# Designing a nanobody against a HalOD1 domain

The starting design is a 125-residue nanobody that lies along a strand of its target, the HalOD1 output domain-containing protein from Natronomonas salina. All structures and binding effects here are model predictions, and experiments might show something different.

Target sequence: MGSETLQEHGSTESVVVTILSEIAQREGDPPEELSPPLYDVIDPDVLETLFSNPSYSASRDTITLEFTYLDYRIAVRGPDDIEISAV

Starting nanobody: QVQLVESGGGLVQAGGSLRLSCAASGRTSSIDAMGWFRQAPGKEREFVAAINLNKPTIYYADSVKGRFTISRDNAKNTVYLQMNSLKPEDTAVYYCAALLNRGLLVVEPSGYDYWGQGTQVTVSS

The predicted pose of the binder on its target:
């Protein structure tokens, strides 16, 4: 299974998948090799509930979630609004 | 049991700054997150900002992002809300809240176990 197949599947609107893919790309590693894991800094279910659940997101004011992971500052406002910058 | 006391509210002109403090006492080691909410007259209590105390995670309502900064001082069990570039629409009673249960959404007021008395912030145009 090549990386191109994974890239096609990575077009889904999951916030967690998007963050991991973007960080992995910047690190030059596959997402599954990132260490420490993302759950050390944020509960992935919180990310999915706040930003990847359209029914929940549509009923609320926009929220920005900020955290630091692998020396990147990550700010999330939605599945299509993720800012990642080097610390 | 946890008790929360807010301070730092007041009257300020638009464009000005205020710093709110929330001092927690009691069984503070059980607190998982602390947050700030606000309520203007005739409106529902709305989320402003929150900080997880056990993970490096901060949440902001979009309306305050870039203007407000939440921070903490674990030595005093105190959480702060630095409010810059204040606008008349920021006028409200600001409440501090503490959440004990891991895994709950810190942006939901219904998830918080303890609440402070509130401090009035009034921003004049």
């Amino acid at each position: 299974m090549g990386s191109e197949t994974l890239q096609e599947h990575g077009s889904t609107e999951s916030v967690v998948v998007t963050i991991l893919s973007e960080i992995a790309q910047r690190e030059g590693d596959p997402p599954e090799e990132l260490s420490p894991p993302l759950y050390d800094v944020i509960d992935p279910d919180v990310l999915e509930t706040l930003f990847s659940n359209p029914s929940y997101s549509a009923s609320r004011d926009t929220i920005t979630l900020e955290f630091t992971y692998l020396d990147y500052r990550i700010a999330v406002r939605g599945p299509d609004d993720i800012e990642i910058s080097a610390v | 049991q946890v008790q929360l006391v807010e301070s730092g509210g007041g009257l300020v002109q638009a464009g000005g700054s205020l710093r709110l403090s929330c001092a927690a006492s009691g069984r503070t080691s059980s607190i998982d997150a602390m947050g700030w909410f606000r309520q203007a007259p005739g409106k529902e209590r709305e989320f402003v900002a929150a900080i997880n105390l056990n993970k490096p995670t901060i949440y902001y309502a979009d309306s305050v992002k870039g203007r407000f900064t939440i921070s903490r001082d674990n030595a005093k069990n105190t959480v702060y809300l630095q409010m810059n570039s204040l606008k008349p629409e920021d006028t409200a009673v600001y409440y501090c809240a503490a959440l004990l249960n891991r895994g709950l959404l810190v942006v939901e007021p219904s998830g918080y176990d303890y609440w402070g008395q509130g401090t009035q912030v009034t921003v004049s145009s």

Numbering runs sequentially along each chain, not by an antibody scheme. The binder's I58, Y60 and D62 form backbone hydrogen bonds with the target's E66, T64 and T62. The binder's Y59 and CDR3 residue L105 cover a hydrophobic patch around the target's V46 and L50. Salt bridges join binder D62, K65 and E108 to target R77, E66 and R60, respectively.

Each design is built on and compared with the best so far, called the incumbent.

## CDR2 and the target's strand edge

What happens with I to T at position 58 in CDR2 and G to R at position 103 in CDR3?

Result: Predicted affinity falls, and the starting design stays. The binder's I58 shares a backbone hydrogen bond with target E66, while G103 only grazes target D43. The new design has no reliable pose, so neither substitution's effect on those contacts can be read.

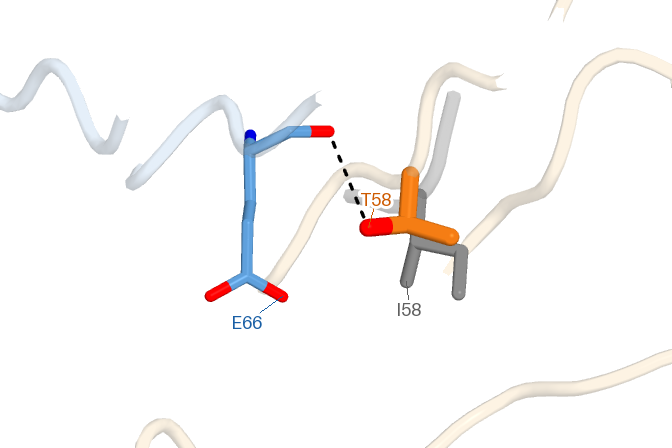
I to T at position 58 beside target E66, with the old side chain gray, the new one orange and target residues blue. Each close-up shows one of several predicted models, with close polar atoms joined by dashes; a bond that most other predictions lack is treated as absent in the text.

How does the binder fare with K to L at position 55 in CDR2 and R to P at position 102 in CDR3?

Result: The pair is predicted to improve binding and becomes the incumbent. Leucine gives up lysine's hydrogen bond to the backbone of target Y39 and only brushes target D40, V41 and D43. Binder P56 also leaves target V41, and position 102 has no lasting contact before or after. These losses do not explain the gain, though proline might stiffen CDR3.

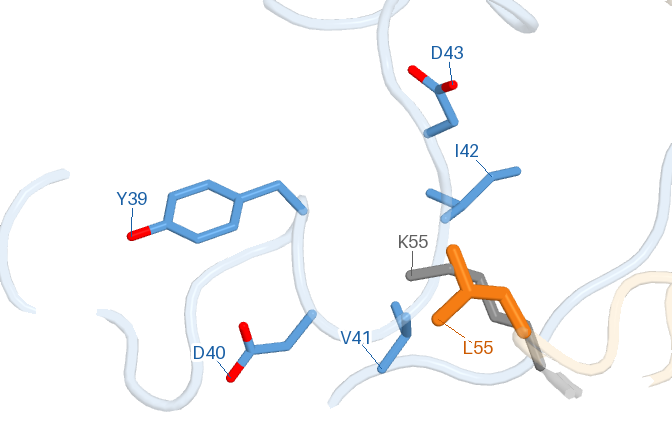
K to L at position 55, with target Y39 through D43.

What about N to K at position 54 and I to T at position 58, both in CDR2?

Result: Predicted affinity drops, leaving the incumbent in place. Position 54 stays clear of the target, and threonine keeps the backbone bond to target E66. CDR2 gains contact with target V41, I42 and D43, but the binder's L105 and E108 stop resting against target V46 and Y56, respectively. That may be a poor trade.

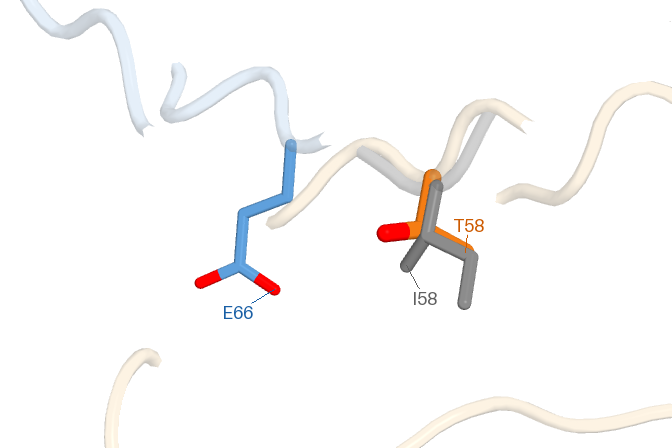
I to T at position 58, next to target E66.

What follows from M to I at position 34 in CDR1 and L to R at position 55?

Result: These substitutions are predicted to impair binding and are dropped. Arginine settles against target V41, which leucine only grazes, while neither residue at binder position 34 engages the target. The contacts offer no clear cause, although position 34 usually faces the nanobody's core, where a change of shape could matter.

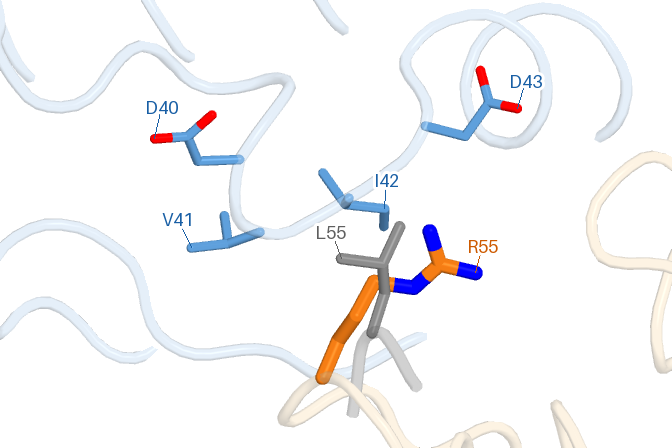
L to R at position 55, with target D40, V41, I42 and D43.

And L to R at position 55, with T to V at position 57 in CDR2 and G to A at position 111 in CDR3?

Result: Predicted affinity rises, and all three pass into the incumbent. Arginine now hydrogen-bonds to the backbone of target Y39 as well as lying against V41. Valine keeps threonine's contact with target L65 and adds I42, plausibly because a methyl suits these nonpolar neighbors better than a hydroxyl. Binder A111 makes no steady contact, P56 regains target V41, and Y59 loses target V46. No single substitution can be credited.

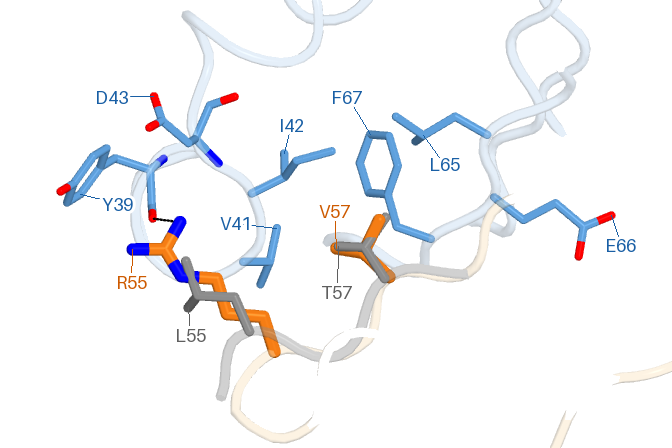
T to V at position 57 and L to R at position 55, with target Y39, V41, I42, L65 and F67.

What comes of V to I at position 57, I to T at position 58 and G to R at position 103?

Result: The trio is predicted to impair binding, so the incumbent holds. The longer isoleucine reaches target F67 as well as I42 and L65, T58 keeps the backbone bond, and R103 finds no partner. Binder P56 and Y60 slip off target V41 and E66, respectively, which may outweigh the added contact.

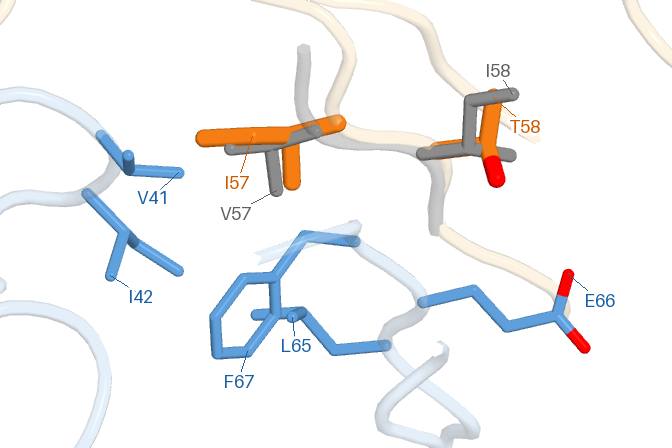
V to I at position 57 and I to T at position 58, with target V41, I42, L65, E66 and F67.

How about S to D at position 29 in CDR1, I to T at position 58 and G to R at position 103?

Result: This design has lower predicted affinity and is set aside. Binder positions 29 and 103 stay out of contact with the target. The backbone bond at position 58 survives, but binder Y60 again loses target E66, hinting at a looser fit along the strand.

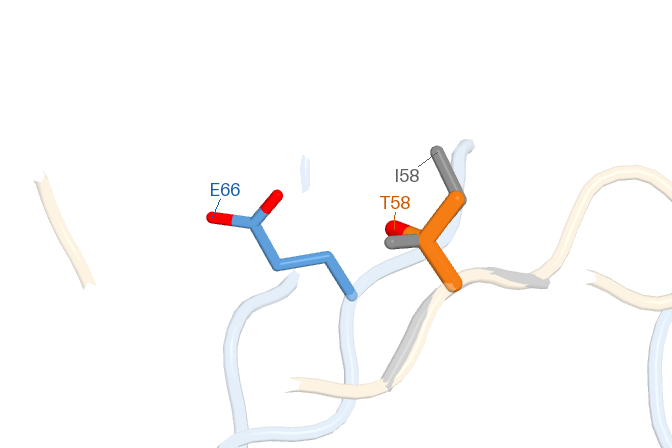
I to T at position 58, shown with target E66.

What if the only substitutions are V to I at position 57 and I to T at position 58?

Result: Predicted affinity falls, and the incumbent remains. Isoleucine meets the same target I42 and L65 as valine, and the backbone bond persists, while binder P56 and Y60 lose their contacts with target V41 and E66. This pair loses even without R103. Threonine at 58 recurs in losing designs, though never as the sole change.

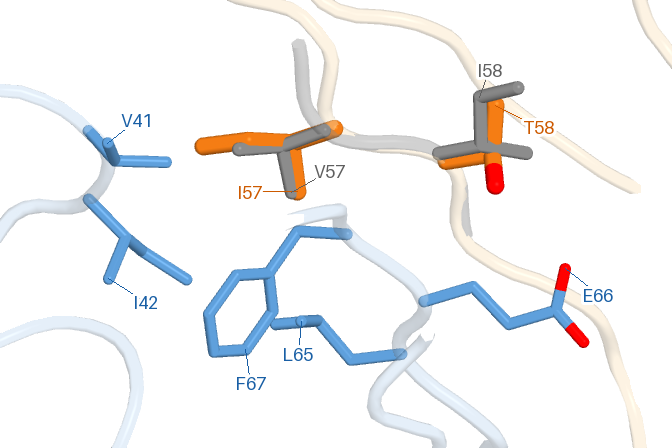
V to I at position 57 and I to T at position 58, near target V41, I42, L65, E66 and F67.

What do R to P at position 55 and I to W at position 58 bring?

Result: Predicted affinity rises sharply, making this the incumbent. Tryptophan keeps the backbone bond and lays its broad ring against target E66 and F67. Proline stays against target V41 but gives up the bond to Y39. Binder P56 loses target V41, and Y60 and K65 no longer press against target E66. The ring's added surface is a plausible source of the gain, though proline may contribute by restraining the loop.

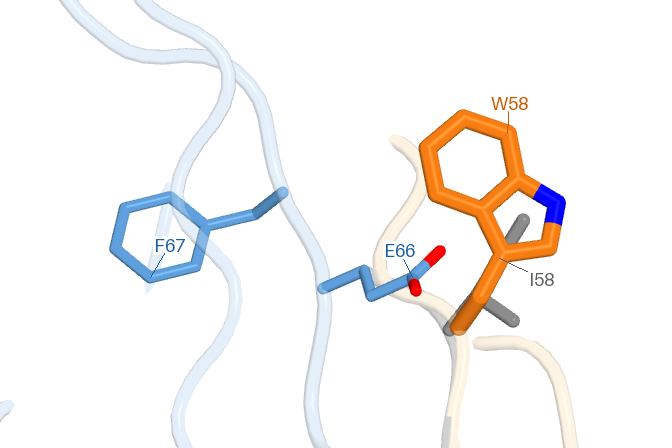
I to W at position 58, with target E66 and F67.

## The hydrophobic patch, CDR3 and the neighboring strand

What is the effect of Y to G at position 59 in CDR2 and P to D at position 102?

Result: The pair is predicted to impair binding severely and is discarded. In the incumbent, Y59 rests on target L50 and L65, while P102 only skims target D43. Glycine removes the ring, and aspartate could bring like charges together, but these explanations are tentative because the new pose is uncertain.

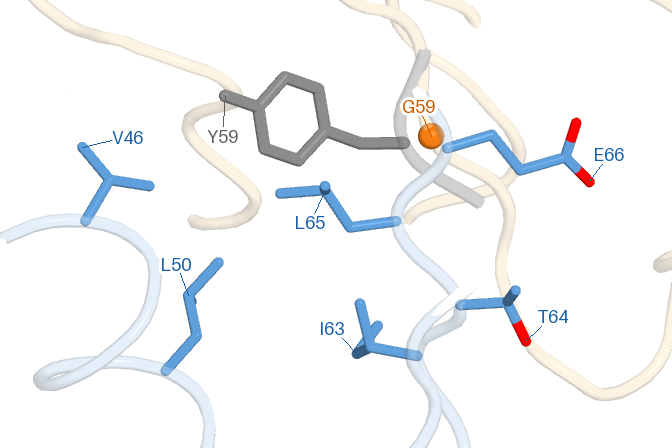
Y to G at position 59, with target V46, L50, I63 and L65.

How does CDR3 take L to F at position 105 and E to M at position 108?

Result: Predicted affinity falls steeply, so neither is kept. Leucine fits among target V46, T49, L50 and Y56, whereas the bulkier, flat phenylalanine retains only T49. Methionine cannot reproduce glutamate's salt bridge to target R60 or its hydrogen bond to Y56, and hardly meets that ring. Both shape and charge pairing appear to suffer.

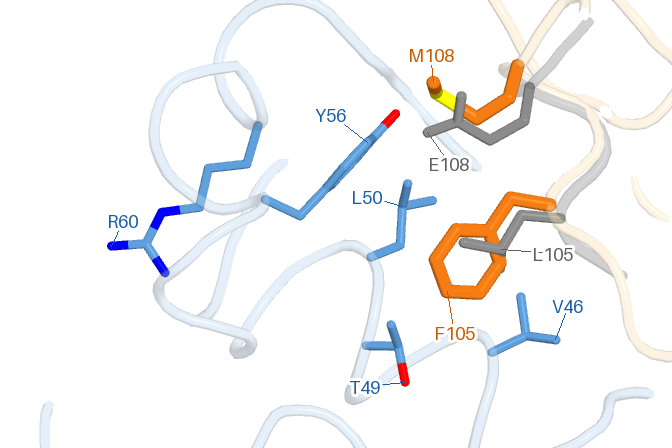
L to F at position 105 and E to M at position 108, with target V46, T49, L50, Y56 and R60.

What happens with V to I at position 57, W to I at position 58 and L to I at position 105?

Result: Predicted affinity declines, and the incumbent stands. Either residue at 57 now touches target I42, L65 and F67. I58 keeps the backbone bond but lacks tryptophan's packing against target E66 and F67, although binder Y60 regains E66. I105 holds target V46 and T49 but loses L50 and Y56, suggesting that the position of the side chain's branch matters. Binder V107 also leaves target L50.

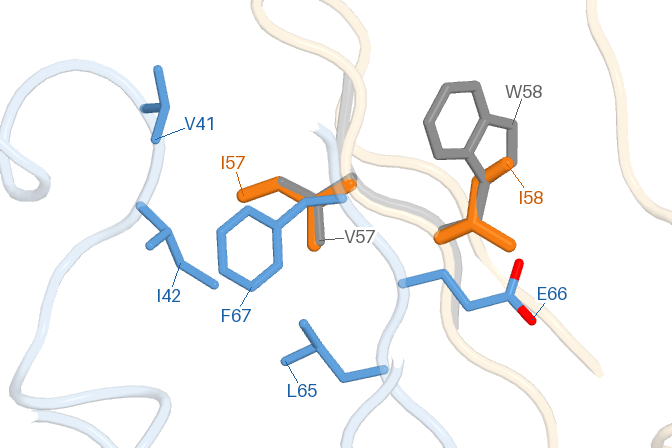
V to I at position 57 and W to I at position 58, with target I42, L65, E66 and F67.

What about P to F at position 56 in CDR2, V to I at position 57 and E to L at position 108?

Result: A large fall in predicted affinity rules this design out. Like the proline it replaces, F56 only grazes the target, here at E66 and F67. I57 loses target F67, and L108 forfeits the salt bridge to target R60 and the hydrogen bond to Y56. The added hydrophobic bulk seems to find little to bury against.

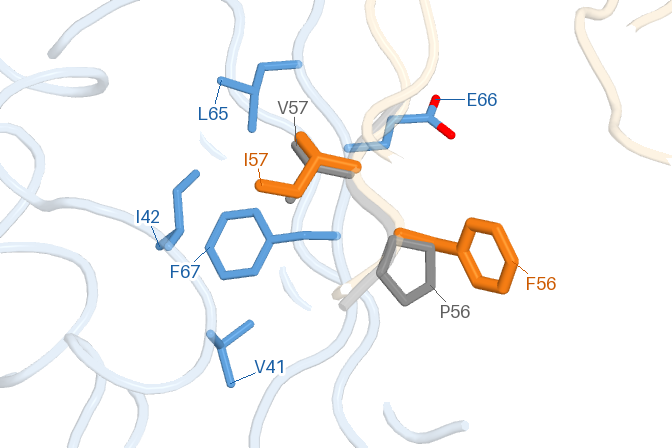
V to I at position 57 and P to F at position 56, with target I42, L65, E66 and F67.

What follows from Y to E at position 59 and V to G at position 107 in CDR3?

Result: Together they are predicted to impair binding greatly, and the incumbent is unchanged. The binder's Y59 covers target L50 and L65, and V107 sits against target L50, R60 and I63. Putting a charge on this nonpolar patch while removing valine's side chain probably undermines it, but no dependable pose emerges to show how.

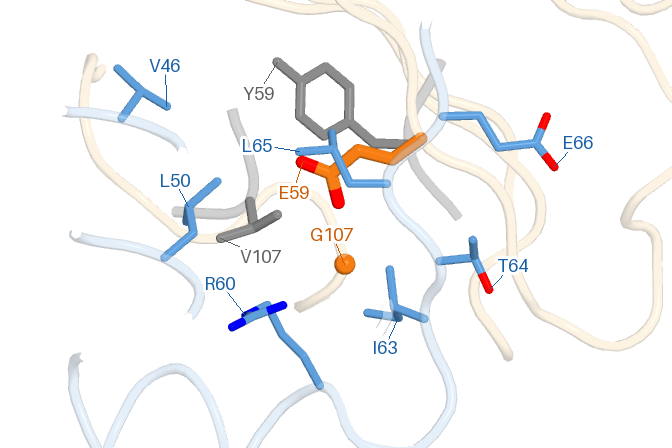
Y to E at position 59 and V to G at position 107, with target L50, R60, I63 and L65.

What if V to I at position 57 comes with just E to L at position 108?

Result: Predicted affinity falls, and the pair is not retained. Isoleucine keeps all of valine's partners, whereas leucine loses the links to target R60 and Y56, making position 108 the likelier cause. The fall is smaller than when binder F56 is also present, suggesting that phenylalanine carries its own cost there.

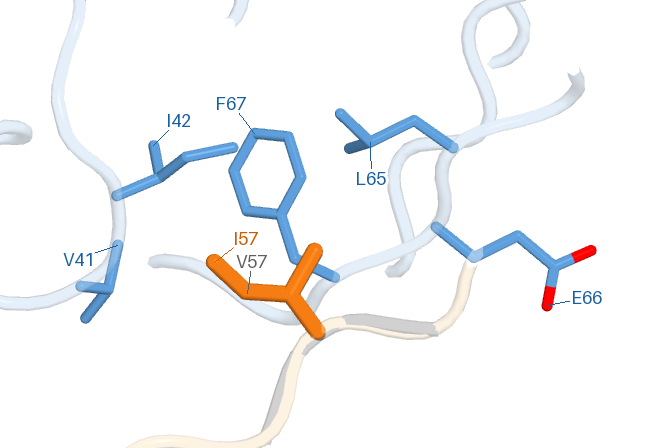
V to I at position 57, with target V41, I42, L65, E66 and F67.

How does the binder fare with Y to G at position 59 and V to T at position 107?

Result: Predicted affinity plunges, so the incumbent stays. G59 only skims target T64 and L65, and the more polar T107 only brushes target I63. Binder L105 also loses target V46, T49 and L50. A new hydrogen bond from W58 to target E66, and contacts from binder L104 to target I42 and V46, apparently cannot make up for the disrupted hydrophobic cluster.

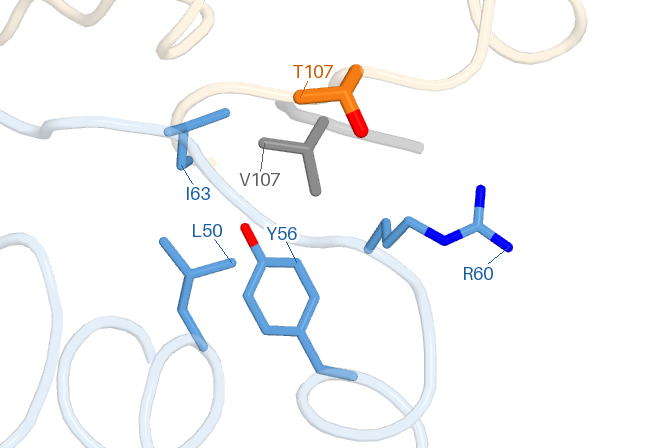
V to T at position 107, with target L50, Y56, R60 and I63.

What comes of W to R at position 58 and V to Q at position 107?

Result: These substitutions are predicted to impair binding markedly and are rejected. Arginine keeps the backbone bond to target E66 but forms no salt bridge with it, and the ring's contacts vanish. Glutamine retains target I63, loses L50 and R60, and hydrogen-bonds to target Y56, while binder E108 loses its own bond to that residue. Binder L105 leaves target V46. Although binder E46 no longer sits close to the like-charged target D61, the lost packing seems to dominate.

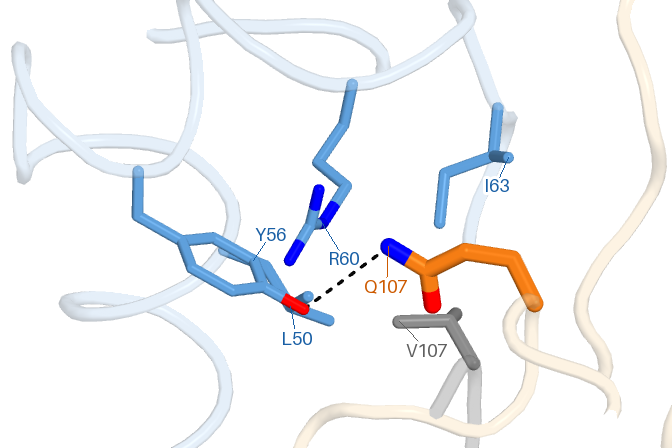
V to Q at position 107, shown with target L50, Y56, R60 and I63.

## The interface as a whole

The best design comes from R to P at position 55 and I to W at position 58. It also carries V57, P102 and A111 from earlier incumbents. Its predicted affinity is far above the start's, and its interface is modelled with confidence.

Final nanobody: QVQLVESGGGLVQAGGSLRLSCAASGRTSSIDAMGWFRQAPGKEREFVAAINLNPPVWYYADSVKGRFTISRDNAKNTVYLQMNSLKPEDTAVYYCAALLNPGLLVVEPSAYDYWGQGTQVTVSS

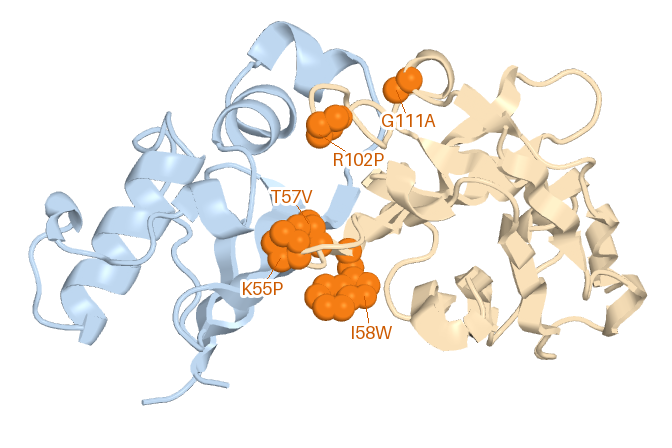
The whole final complex, with the target pale blue, the binder pale orange and side chains that differ from the start as orange spheres.

The predictions favor a binder that pairs its backbone with target T62, T64 and E66 and covers the adjacent nonpolar surface. In CDR2, that means tryptophan at 58 over target E66 and F67, tyrosine at 59 against target L50 and L65, and a compact valine at 57 beside target I42. Proline at 55 can cover target V41 without a hydrogen bond to Y39.

In CDR3, the predictions favor leucine at 105 among target V46, T49, L50 and Y56, valine at 107 against target L50 and I63, and glutamate at 108 to pair with target R60 and Y56.

They disfavor designs that strip the side chain from binder position 59 or 107, put polar residues at 58, 59 or 107, reshape L105, enlarge 56 or 57, or make 108 hydrophobic. Because every design combines substitutions, these preferences for individual positions remain inferences.